The target is 50S ribosomal protein L19 from Lactococcus.

Target sequence: MTQITIKNLITIDQQTETIHQTFSGDYYQKNQSHFLVYQNELAEKVVMKYDHEMLTITRFSTPSTLIKLHPKVSTQAVITTPVGQQVFDVKTKKHEMIPEGFKTDYEFFQGDTKIAQYALSVRFEEE

Starting nanobody, numbered sequentially rather than by an antibody scheme: QVQLQESGGGLVQAGGSLRLSCAASGTIYRFNYMGWYRQAPGKERELVAGITNNGQTKYADSVKGRFTISRDNAKNTVYLQMNSLKPEDTAVYYCAVEDIPRGPVQGPKEYWGQGTQVTVSS

The predicted pose of the binder on its target:
Amino acid sequence: MTQITIKNLITIDQQTETIHQTFSGDYYQKNQSHFLVYQNELAEKVVMKYDHEMLTITRFSTPSTLIKLHPKVSTQAVITTPVGQQVFDVKTKKHEMIPEGFKTDYEFFQGDTKIAQYALSVRFEEE
Amino acid sequence: QVQLQESGGGLVQAGGSLRLSCAASGTIYRFNYMGWYRQAPGKERELVAGITNNGQTKYADSVKGRFTISRDNAKNTVYLQMNSLKPEDTAVYYCAVEDIPRGPVQGPKEYWGQGTQVTVSS
């Protein structure tokens, strides 16, 4: 049993929302990769896979949402809405491992317009 | 907090038209989805029409060709133009808003209006 604490500072249109959530889940390490697995507030399974280079988040919604966060590579996030999918370009500004977790800063774009920025901090503690 | 205020409902004869409006106030992200849903007595709530901030739309099959959704992003207001109304369109119509960019880690956040009655008489 692992306690997972998620802090996310989300800035959209100069307005900032601070998210602070705690979930019970699991931690695994396989080679250099670390895995945090939990169910979110919507009862969806979430898998965060990270190493010292990058973070991958899979949220098992319908359909599943996958985002890759790598400081050296621009990626895309596809978000499903009732009218269809929306695609955002993702630029990762910083990703670092910390004791028992990671910090990852990233931004969403549509074309050349920055639409959101995120400062994500995730820590875990064995119970 | 986001508050949604619907207006434009009422009683109309079959074949007539109504225009619904829904204004969002409070803190809402520019990149969002807005939609109209309806619920008739004894039935489940169903999507009528939806539109994103960049103009992508979807309509229920039962209203295609008769209803048109539009929005004014500067006013955070969504409209539903309902033409060629039928008694079967009688329902409470609800406005909904969803924050798109929050979604990848935290999931979407939905906001709902209180509803406005549309009654179509024969």

Every structure and effect on binding described here is a computer prediction, not a measurement.

The first candidate combines Y29Q and R30H in CDR1 with I51F in CDR2, and predicted binding is essentially unchanged. Q29 gives up the tyrosine's contact with target I12 and its hydrogen bond to E17. H30 trades a salt bridge to target D13 for a hydrogen bond and meets I115, while position 51 still only grazes target V83. New contacts around the target's T81 and V83 may offset the losses. The starting nanobody remains the reference, the design to beat.

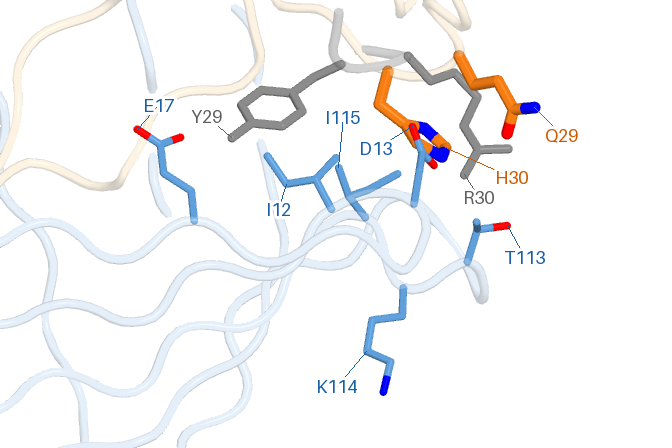
R30H and Y29Q near target I12, D13 and E17, with old side chains in gray, new ones in orange and target residues in blue. The close-ups each come from a single predicted structure, whose polar contacts are dashed; the discussion ignores those that don't recur across predictions.

Together, R30N, Y33H and G50R are disfavored by the calculation. N30 hydrogen-bonds to target D13 but cannot form a salt bridge, and H33 loses the tyrosine's close fit against the target's P82–V83 loop. R50 now reaches V83, while binder Q56 lets go of both that residue and target Q86. Any of these changes could be responsible, and none is kept.

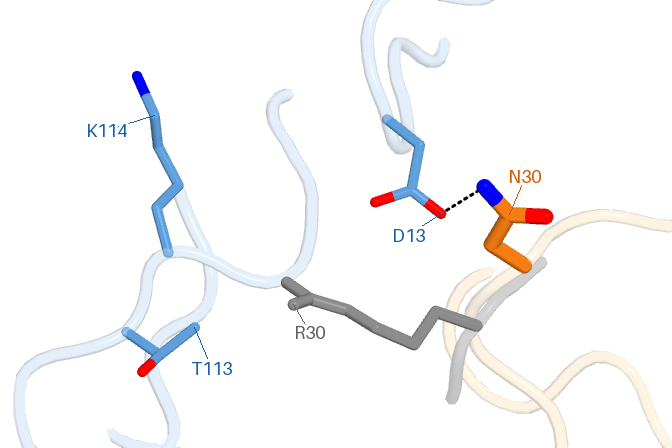
R30N beside target D13, T113 and K114.

R102Y, in CDR3, makes no appreciable difference to the prediction. A salt bridge with target E17 gives way to a nonpolar contact with I19 on the same strand. The exchange appears roughly even, and the reference keeps its arginine.

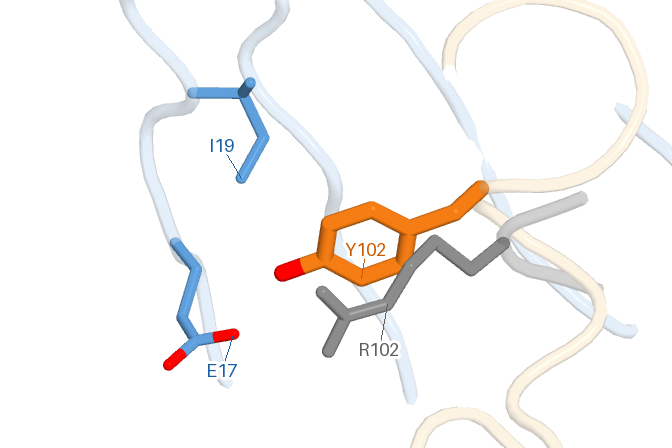
R102Y with target E17 and I19.

The CDR2 pair T52L and Q56R comes out level with the reference. Leucine rests against target T81 and V83, where threonine made little contact. Arginine still touches V83 but loses the glutamine's hydrogen bonds to that residue's backbone and to target Q86. Added packing may balance lost polar contacts, and the pair is dropped.

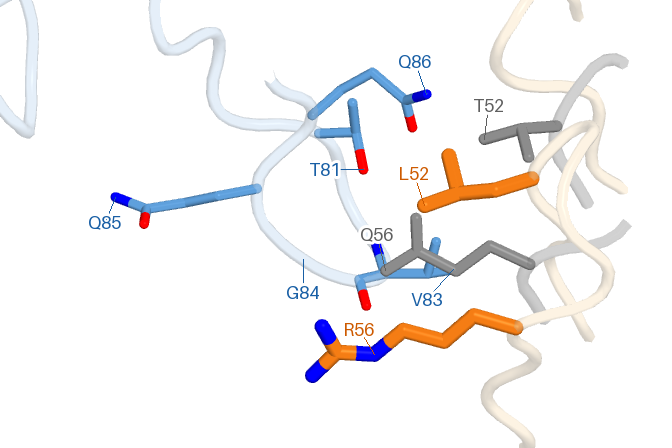
Q56R and T52L around target T81, V83 and Q86.

Y33F in CDR1 with N54D in CDR2 is predicted to boost binding. Phenylalanine covers target P82 and V83 as tyrosine did, so those contacts do not need the hydroxyl. D54 hydrogen-bonds to target Q86, which N54 only brushed, and binder N32 and N53 also gain bonds to it. This polar network is a plausible source of the gain, though neither mutation is tested alone. Both enter the reference.

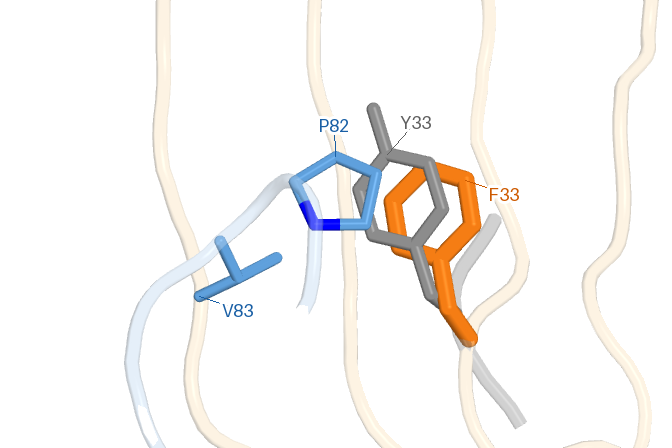
Y33F against target P82 and V83.

With N32I in CDR1, computed binding holds steady. Isoleucine exchanges a hydrogen bond to target Q86 for contact with T81 and F88, and binder N53 loses its bond to Q86 too. Nonpolar packing seems to repay the disrupted network and no more, so the reference stands.

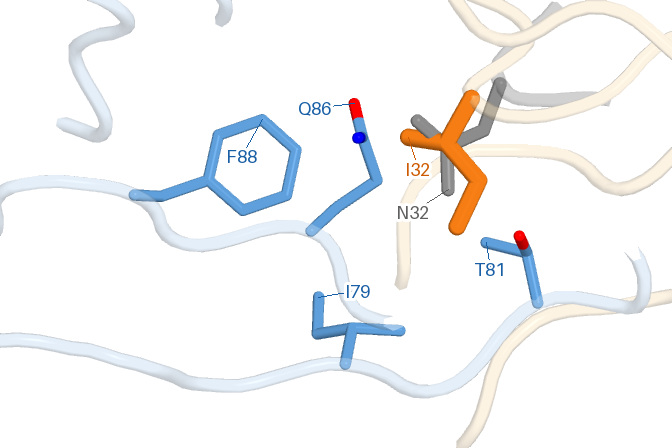
N32I among target I79, T81, Q86 and F88.

The calculation is indifferent to N53G in CDR2. Removing the side chain removes its hydrogen bond to target Q86, and the bond from binder N32 goes with it. These particular bonds therefore look dispensable. The mutation is not retained.

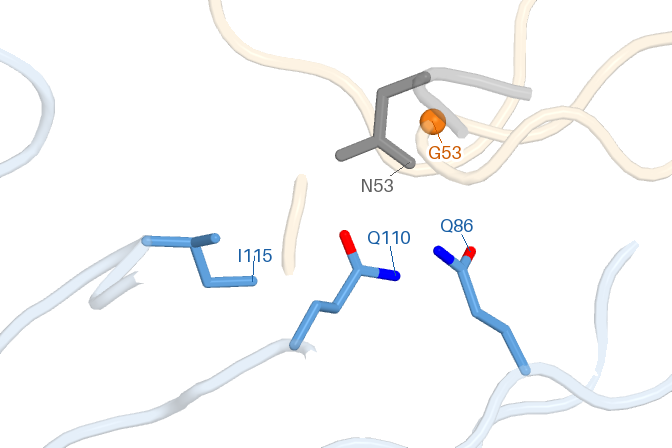
N53G near target Q86, Q110 and I115.

A candidate joining N32I to the CDR3 mutations G103L and Q106E is favored by the calculation. I32 settles against target I79, T81 and F88, a largely nonpolar patch suited to isoleucine. L103 supplies a side chain that reaches target N8. E106 gives up contact with target I19 and a hydrogen bond to Q21, and only skims R59. Since N32I alone was neutral, the gain probably needs at least one CDR3 change, perhaps in concert with I32. All three are carried forward.

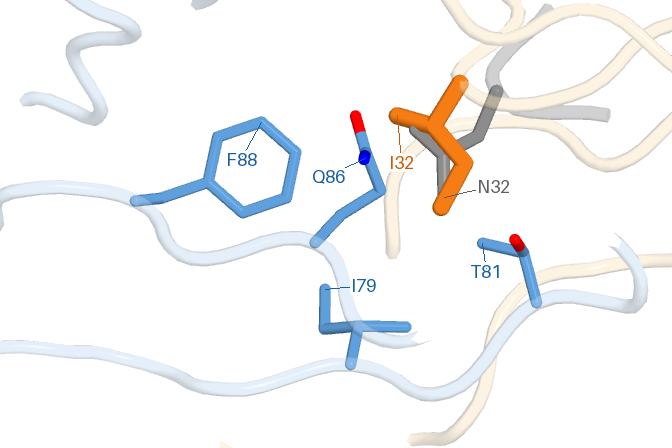
N32I and its target neighbors I79, T81, Q86 and F88.

Restoring starting residues through I32N, F33Y and E106Q is predicted to diminish binding sharply. N32 has no lasting contact with the target, and Y33 keeps target T81 and V83 but loses P82. Q106 hydrogen-bonds to target N8 and Q21 and touches I19, evidently without compensating. Lost nonpolar packing may explain the drop, but its size suggests that these positions depend on their surroundings, since N32 did as well as I32 earlier. The reference is unchanged.

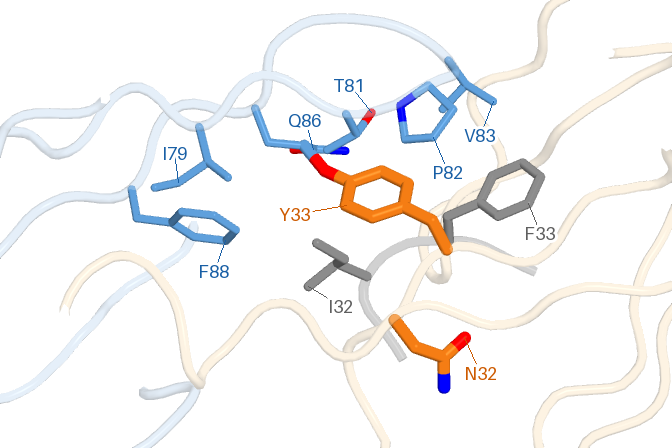
F33Y and I32N with target I79, T81, P82, V83 and F88.

The calculation strongly disfavors F33P. Proline touches target T81, V83 and Q86 but not P82, and the nanobody shifts on the target. Binder R30 loses its salt bridge to target D13 and its contacts with I12 and I115. Proline both removes the aromatic ring and constrains the backbone, which may be why the effect spreads along CDR1. F33 stays.

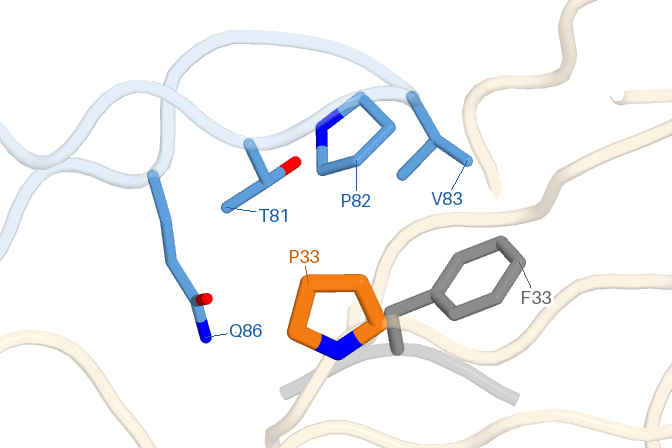
F33P beside target T81, P82, V83 and Q86.

Combining T27Y in CDR1 with I100S and V105T in CDR3 is predicted to diminish binding greatly. Position 27 contributes little contact either way. Small, polar S100 loses the isoleucine's hold on target F88, F108 and I115. T105 moves its backbone hydrogen bond from target R59 to N40, keeping I57 and gaining V46 but leaving T65, L66 and I67. The loss at position 100 is a likely cause, although it is not isolated. The set is discarded.

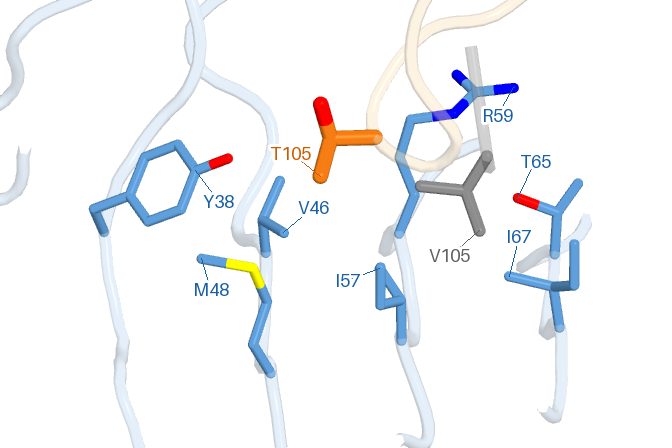
V105T among target V46, I57, R59, T65 and I67.

Y29L with T52L leaves modelled binding about where it was. By now Y29 only grazes target I12, so little is lost when leucine makes no stable contact. L52 adds target T81 to the threonine's contacts with V83 and Q86, but binder I32 loses T81, perhaps cancelling the benefit. Neither is adopted.

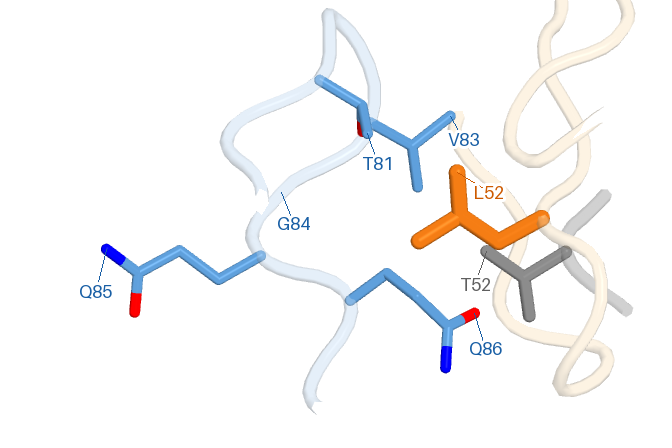
T52L next to target T81, V83 and Q86.

I28F, in CDR1, is disfavored by the calculation. Isoleucine touches target I12 and T16, whereas the larger ring lies along Q15, T16 and E17. Trading a hydrophobic partner for polar ones may be the cost, and I28 is kept.

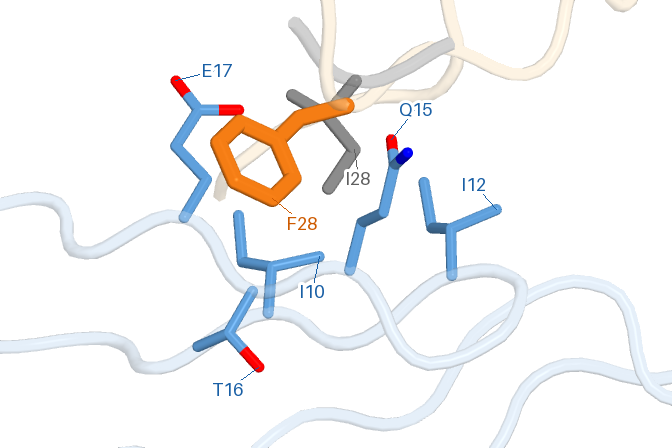
I28F with target I12, Q15, T16 and E17.

The combination of F33L, I100L and L103V is predicted to diminish binding. Each side chain stays hydrophobic, yet L33 loses target T81, L100 loses target F108, and V103 scarcely reaches target N8. The backbone hydrogen bond from binder P101 to target Y118 also disappears. Size and shape seem to matter alongside hydrophobicity, and the reference stays as it is.

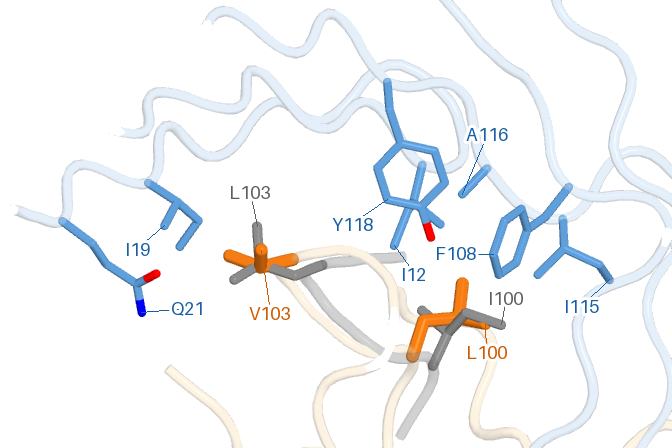
I100L and L103V near target I19, F108, I115 and Y118.

V105A, in CDR3, is predicted to boost binding. Valine contacts target I57, R59, T65, L66 and I67, with a backbone hydrogen bond to R59. Alanine instead sits against target V46 and bonds through its backbone to N40. The contacts alone do not explain the gain, though a smaller residue may let the loop seat more comfortably. T105 made the same backbone bond, but its companion mutations obscure any benefit. V105A joins the reference.

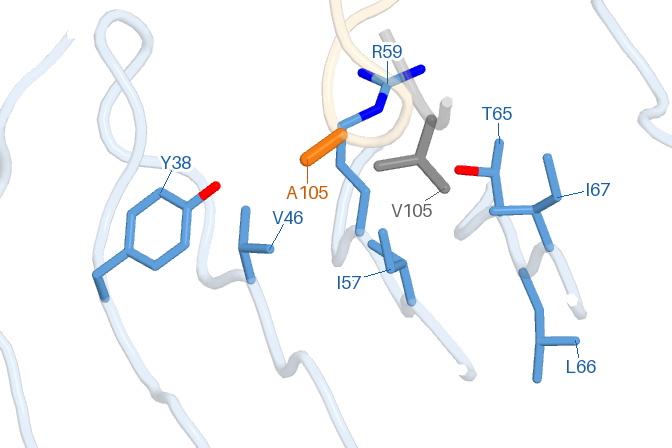
V105A among target V46, I57, R59, T65, L66 and I67.

The best design overall carries N32I, Y33F, N54D, G103L, V105A and Q106E. The calculation strongly favors it over the starting nanobody and models its interface with confidence.

Final sequence: QVQLQESGGGLVQAGGSLRLSCAASGTIYRFIFMGWYRQAPGKERELVAGITNDGQTKYADSVKGRFTISRDNAKNTVYLQMNSLKPEDTAVYYCAVEDIPRLPAEGPKEYWGQGTQVTVSS

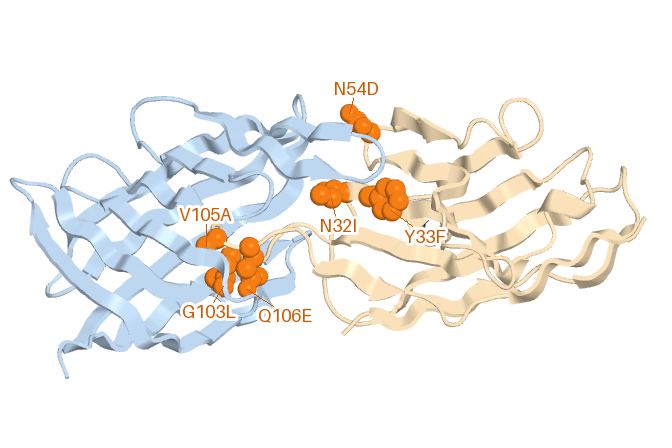
The final complex, with the target in pale blue, the binder in pale orange and side chains that differ from the start as orange spheres.

Against this target, the predictions favor well-fitted nonpolar side chains in CDR1 and CDR3. In CDR1, that means isoleucine at 28 against target I12, isoleucine at 32 against target I79 and F88, and phenylalanine at 33 over target T81 through V83. In CDR3, they favor isoleucine at 100 against target F88, F108 and I115, leucine at 103 beside target N8 and I19, and a small alanine at 105, with its backbone bonded to target N40. Single mutations support the choices at 28, 33 and 105, while the others rest on combinations.

Polar contacts surround this core, including salt bridges from binder R30 and R102 to target D13 and E17, though each arginine was replaced in an early candidate without a net predicted cost. Binder D54 and E106 arrived in favored combinations, but their own value is uncertain, especially as E106 ends up near the like-charged target E41. Binder positions 29, 52 and 53 appear tolerant of the substitutions tried. The predictions argue against proline at 33, phenylalanine at 28, and combinations that weaken the packing at 32, 33, 100 or 103.